# Fitting a nanobody to the BAG domain of BAG3

The surface this nanobody covers is helical, with exposed leucines set among mostly acidic side chains. It belongs to the BAG domain of human BAG family molecular chaperone regulator 3 (BAG3). All structures and binding outcomes here are computed predictions, and none comes from an experiment.

Target sequence: GVLKVEAILEKVQGLEQAVDNFEGKKTDKKYLMIEEYLTKELLALDSVDPEGRADVRQARRDGVRKVQTILEKLEQKA

Starting nanobody: QVQLQESGGGLVQPGSSLRLSCAASGFTFSHYFMHWVRQAPGKGPEWVSIILRLDGETNYATSVKGRFSISRDNPSKTLYLQMNSLRPEDSAVYYCARGSFYRLLRFLRRGFDYRGQGTQVTVSS

Predicted starting complex, target first:
Amino acid sequence: GVLKVEAILEKVQGLEQAVDNFEGKKTDKKYLMIEEYLTKELLALDSVDPEGRADVRQARRDGVRKVQTILEKLEQKA
Amino acid sequence: QVQLQESGGGLVQPGSSLRLSCAASGFTFSHYFMHWVRQAPGKGPEWVSIILRLDGETNYATSVKGRFSISRDNPSKTLYLQMNSLRPEDSAVYYCARGSFYRLLRFLRRGFDYRGQGTQVTVSS
Repeated sequence: GVLKVEAILEKVQGLEQAVDNFEGKKTDKKYLMIEEYLTKELLALDSVDPEGRADVRQARRDGVRKVQTILEKLEQKA
Repeated sequence: QVQLQESGGGLVQPGSSLRLSCAASGFTFSHYFMHWVRQAPGKGPEWVSIILRLDGETNYATSVKGRFSISRDNPSKTLYLQMNSLRPEDSAVYYCARGSFYRLLRFLRRGFDYRGQGTQVTVSS
């Protein structure tokens, strides 16, 4: 539950650094790769089963919001 | 100009299969995530499926998982939706859409600016 969300967010941390360092256009291969990997993590977060636990549901919700914010940042920088 | 044109809908019986197509033009098709979205009369739009662009990874709404299959052919700039074991609740206008997953989710309730006119699928006994 929560461990699955945490593992996903660990991957997102590296991707956020890539977004922060990104310079370029939406057509650049690097942009396409960062967006794709973040989207994979967003889909993975959406697939986490809360198993009726409020702490898991909250962690998932917070994770989804974080990834959406990072993707918005990437789009704005391009 | 971005253009998306859906086809392949029809009137079928429950349990039938249909294959929808979406012809794309006006953009670099292989650089975009592609989606299917559907809208039944009197209801808001419902996201159905996504296909990613690098490895072609796919994902589906739980209501269609195991029955629908999204695919793409980048050389012909065409997106497909294979729909098997159709049910009456699958009846809707089906639209293809391009763009990021988070942007698609953000605009789904208001319709979709990067979609075609849709193709009608009606499942009725």

Residues are numbered sequentially along each chain, without an antibody numbering scheme. At the start, the binder's CDR1 and CDR2 loops cover the target helix from L32 to L43, while CDR3 reaches from target L42 and L43 across to Q68, L71, E72 and E75. Each mutant is built on and compared with the current lead, initially this starting design.

## The helix around target E36

If we make F33Y/D55S/S100A/R109E, do we lose affinity? Yes, predicted affinity falls sharply. Binder Y33 adds hydrogen bonds to target E35 and T39, but S55 trades the aspartate's salt bridge with target K40 for hydrogen bonds to E36, and binder R53 loses its bridge to E36. Binder positions 100 and 109 make little or no contact before or after. No single replacement can be blamed.

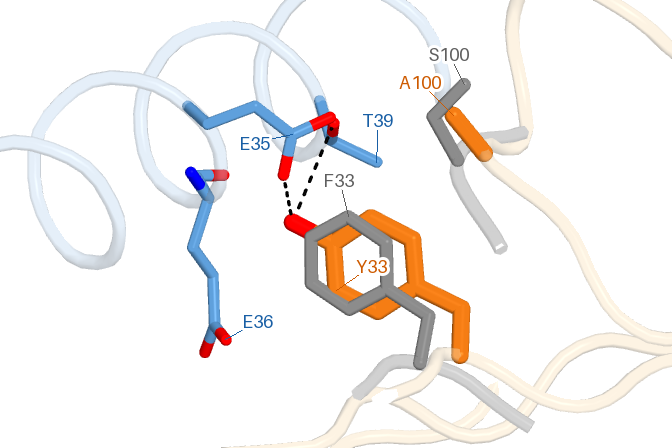
F33Y and S100A near target E35, E36 and T39, with old side chains gray, new ones orange and target residues blue. The close-ups each come from a single predicted structure, whose polar contacts are dashed; only those that persist from model to model count as bonds in the text.

Is the L52F mutant a poorer binder than the current lead? Yes, it is predicted to be far poorer. The binder's leucine lies against target E36 and K40, and the larger phenylalanine also reaches T39 and L43. Meanwhile binder F101 loses target L42 and binder H31 loses target L32, so in these surroundings the ring may disturb the wider fit.

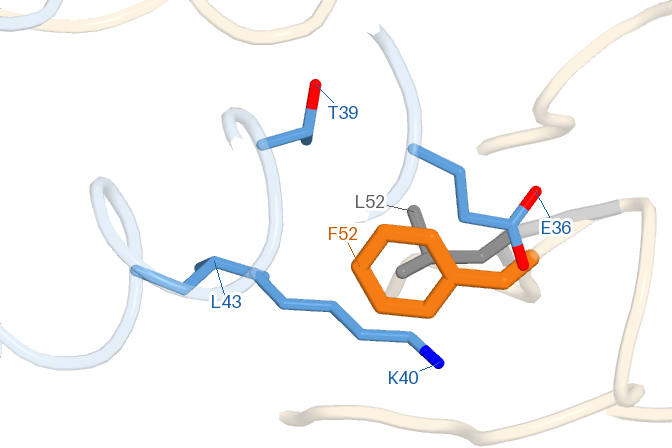
L52F beside target E36, T39, K40 and L43.

Would you call F33H/R53A/Y102H/R106L better, worse or a tie? The prediction is a tie, and the lead stays. Binder A53 gives up the arginine's salt bridges to target E35 and E36, while H33 gains a hydrogen bond to E35. Binder H102 preserves the tyrosine's contacts with target L71 and E75, and position 106 remains peripheral. Either those bridges are dispensable or the other replacements compensate.

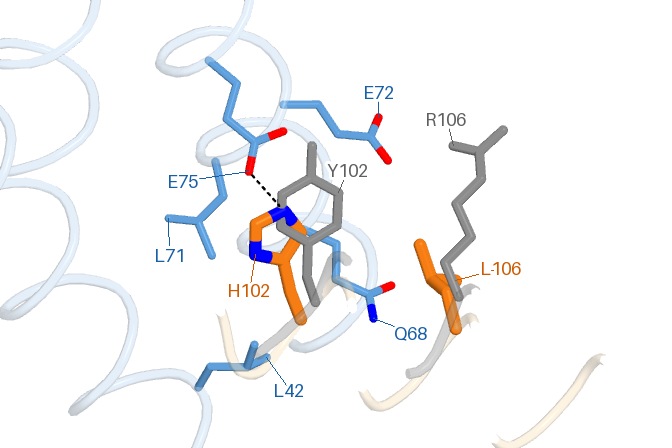
Y102H and R106L with target Q68, L71, E72 and E75.

Is it true, as a colleague might suggest, that F33Y/L52F/D55S/D113F binds more poorly? No, it is predicted to bind more strongly, and it becomes the current lead. Binder Y33 gains a hydrogen bond to target E35, F52 extends over target T39 and L43, and S55 exchanges the bridge to target K40 for hydrogen bonds to E36. Binder position 113 makes no lasting contact either way.

The first three replacements have all appeared in much poorer mutants. Perhaps the ring at 52 needs these neighbours to settle properly, although an indirect effect of D113F cannot be excluded.

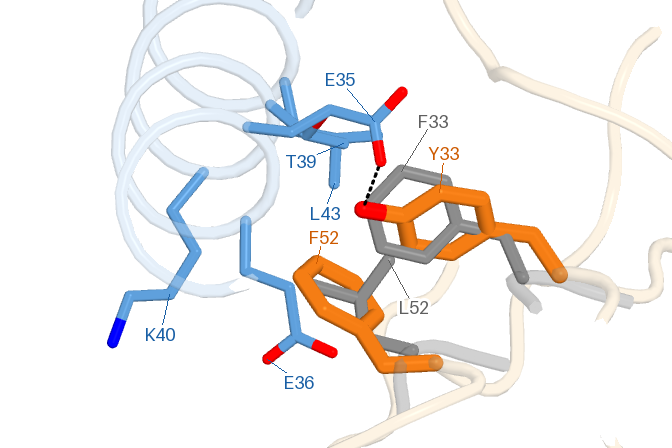
L52F and F33Y against target E35, E36, T39, K40 and L43.

## The leucine patch and CDR3

Is F101Y/R106L/R109P/F112K a good or bad idea for binding? A bad one, as predicted binding drops. Binder Y101 keeps the ring on target L42 and L43 and adds a hydrogen bond to D46. However, the salt bridges from binder R106 to target E72 and from binder R109 to target D46 disappear. Binder position 112 stays off the interface, and the proline may also constrain the loop.

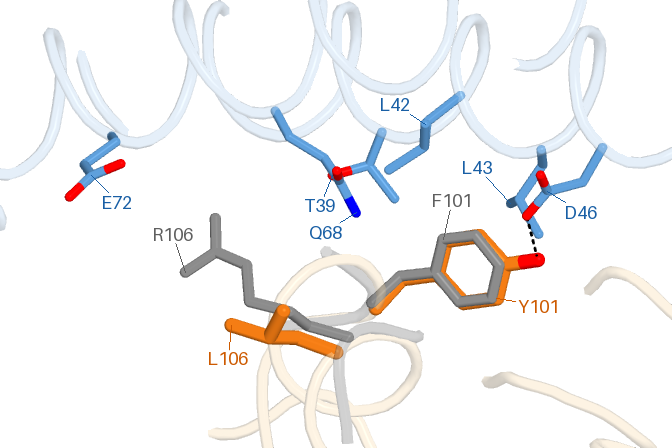
F101Y and R106L near target L42, L43, D46 and E72.

Does I50T/F52W/N59L/F101K cost us affinity? Yes, the predicted loss is large. In the lead, all four binder positions touch target L43. The mutant cannot be placed reliably on the target, so its contacts are unknown. Plausibly, a charged lysine, a smaller threonine and a bulkier tryptophan together spoil the snug, greasy enclosure around that leucine.

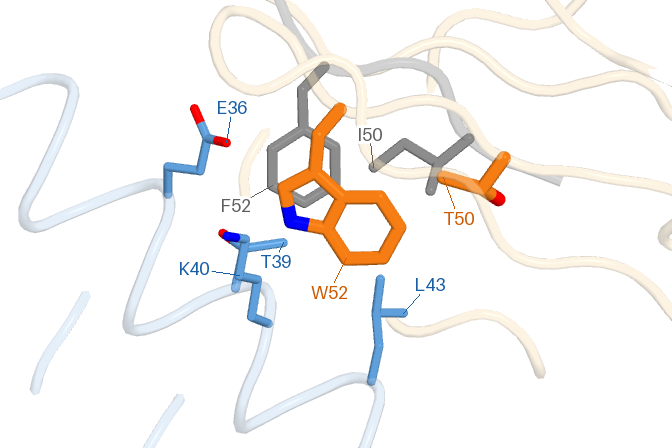
F52W and I50T with target E36, T39, K40 and L43.

Does F101Y/R103K/R106L/R109E make a poorer binder than the current lead? No, the two are computed to be equivalent, and the lead is unchanged. Binder Y101 adds a hydrogen bond to target D46, and K103 keeps the bridge to target E75. The bridges from binder 106 and 109 vanish again, suggesting that their loss alone does not explain the drop in the proline-containing mutant.

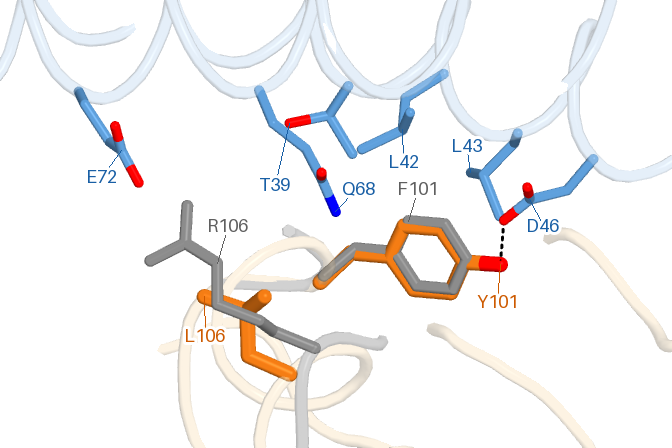
F101Y and R106L alongside target L42, L43, D46, Q68 and E72.

Is R106L alone better, worse or a tie? It is a predicted tie and is not carried forward. The binder loses its salt bridge to target E72, and the leucine rests against target Q68 instead. A bridge at the edge of an interface competes with water and may be worth little.

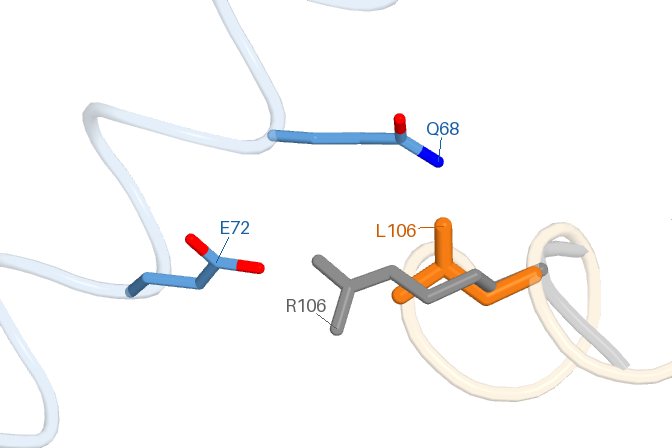
R106L beside target Q68 and E72.

## The glutamates on either side

Would a colleague be right to expect weaker binding from Y33H/S55D/Y102H/R106L? Yes, modelled binding is much weaker. The binder's histidines keep the hydrogen bonds to target E35 and E75, but binder R103 loses its bridge to E75, and L106 lacks the one to target E72. Binder D55 regains target K40 while bringing negative charge close to E36. As with L52F alone, pairing F52 with D55 fares badly, possibly through that repulsion.

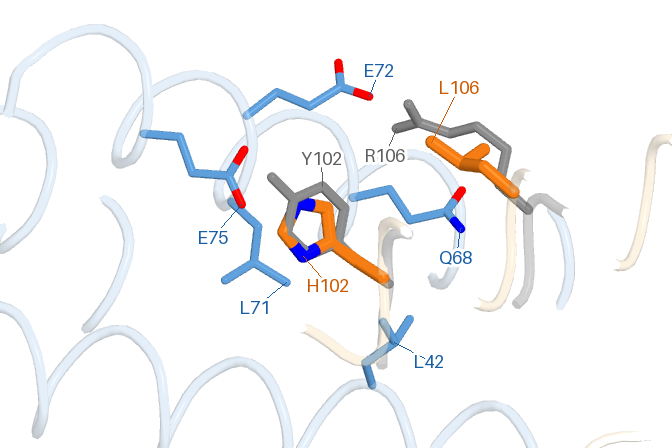
Y102H and R106L near target Q68, L71, E72 and E75.

How about R53N/S55N/F101Y/R103N, good idea or bad? Bad, with a steep fall in predicted binding. Asparagines at binder 53 and 103 remove the salt bridges to target E35 and E75. Binder N55 hydrogen bonds to target K40 in place of E36, and Y101 adds its bond to target D46. Loosening the hold on both sides at once may be the cause.

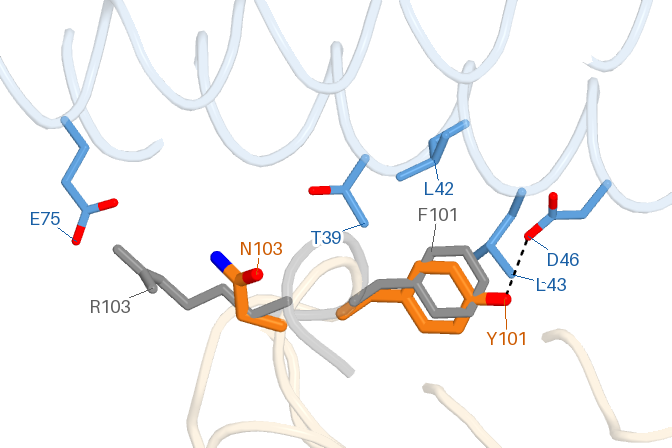
F101Y and R103N with target L42, L43, D46 and E75.

## CDR3 and the rim of the interface

Do we give up affinity with T28D/R103K/R106E/F112L? No, predicted affinity is kept, though the lead stays as it is. Binder K103 still pairs with target E75. Binder E106 replaces the bridge to target E72 with a nearby like charge, and R109 lets go of target D46, with no evident net penalty. Binder positions 28 and 112 remain out of steady contact.

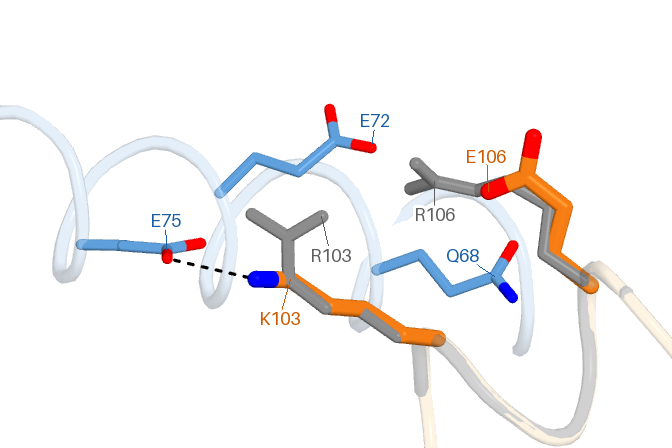
R106E and R103K near target Q68, E72 and E75.

Is R103K by itself a poorer binder than the current lead? No, it is predicted to be slightly better and becomes the current lead. Arginine and lysine at this binder position both form a salt bridge with target E75, so the contacts do not explain the small gain.

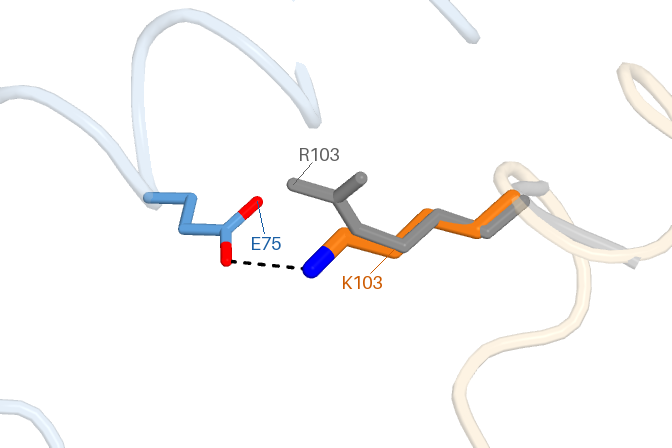
R103K beside target E75.

Where does T28D/F29L/R106E/F112L fall: better, worse or tied? It ties in the prediction and is set aside. Binder E106 again faces target E72 with a like charge instead of a bridge, while binder 28, 29 and 112 stay off the interface. Binder I50 slips from target L43, apparently at little cost.

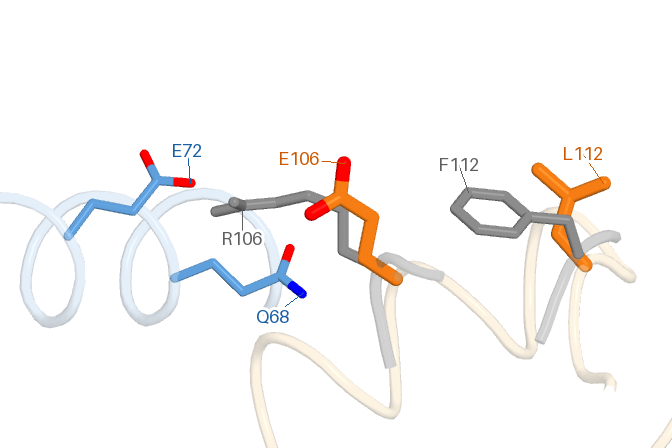
R106E and F112L with target Q68 and E72.

Suppose a colleague says R109E weakens binding; is that so? No, computed binding is comparable, and the lead stands. The binder's arginine bridges to target D46, whereas the glutamate only grazes target V64. Since even charge reversal is tolerated, this bridge seems to contribute little.

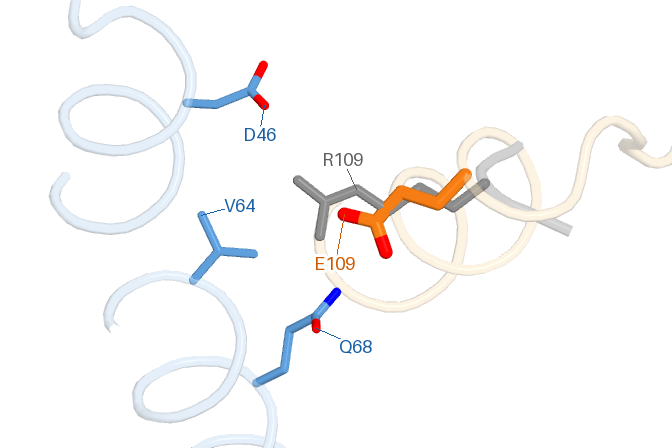
R109E near target D46, V64 and Q68.

Is F29L/H31S/F107E/R109E a good or bad move? A modestly good one: predicted affinity rises slightly, making this the current lead. The binder loses its bridge to target D46, and positions 29, 31 and 107 have no stable contact before or after. The contacts offer no reason for the improvement.

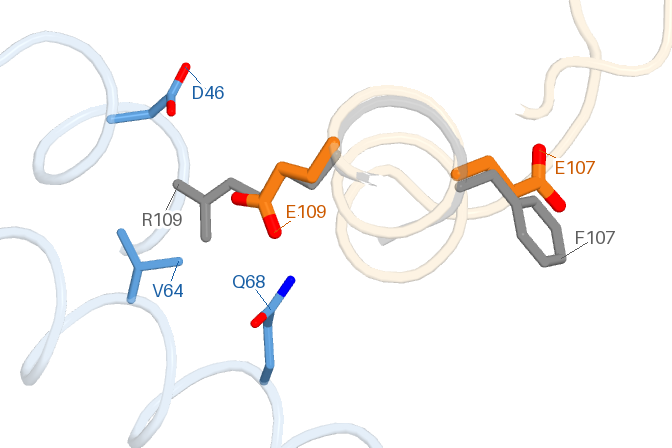
R109E and F107E with target D46, V64 and Q68.

If we make F101Y alone, do we lose affinity? Yes, predicted affinity dips slightly, so phenylalanine stays. Both rings lie against target L42 and L43, and the hydroxyl turns a simple contact with target D46 into a hydrogen bond. Yet binder L105 loses D46 and binder I50 loses L43. The new bond may not repay that rearrangement.

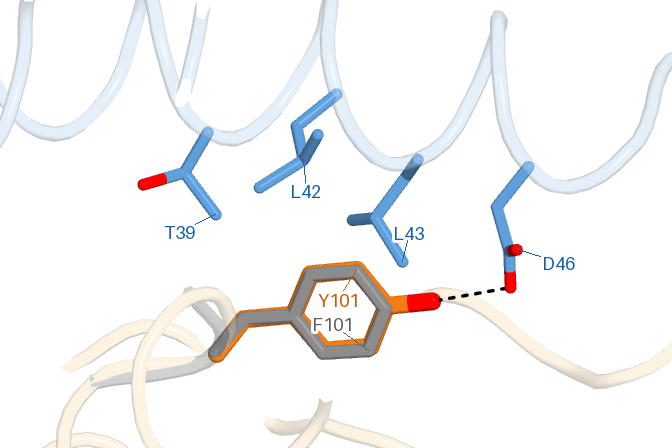
F101Y against target T39, L42, L43 and D46.

## The interface as a whole

The best design carries F29L/H31S/F33Y/L52F/D55S/R103K/F107E/R109E/D113F. It has a confidently modelled interface and is predicted to bind far better than the start.

Final nanobody: QVQLQESGGGLVQPGSSLRLSCAASGFTLSSYYMHWVRQAPGKGPEWVSIIFRLSGETNYATSVKGRFSISRDNPSKTLYLQMNSLRPEDSAVYYCARGSFYKLLRELERGFFYRGQGTQVTVSS

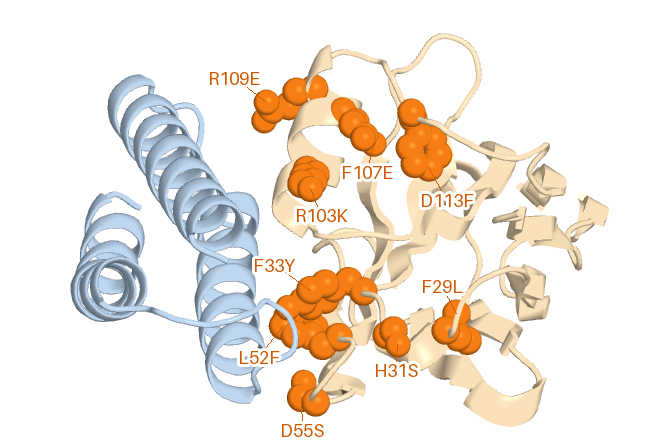
The final complex, with the target pale blue, the binder pale orange and side chains that differ from the start as orange spheres.

The predictions favor a largely hydrophobic cover for target L43, supplied by binder W47, I50, F52, N59 and F101, with F101 also covering target L42. Phenylalanine is slightly preferred to tyrosine at 101. Binder F52 is favored in the company of Y33 and S55, whose neutral hydroxyls hydrogen bond to target E35 and E36, so these three are best kept as a set.

Around this core, the favored design pairs binder R53 with target E35, lays an aromatic hydrogen-bond donor at binder 102 against target L71 and E75, and offers E75 a positive charge from binder 103, with lysine slightly ahead. Binder 106 and 109 tolerate even charge reversal.

The predictions argue against combining F52 with D55, putting bulk and charge together around target L43, and stripping the positive charges from binder 53 and 103 at once, although the last two warnings rest only on mutants with several replacements.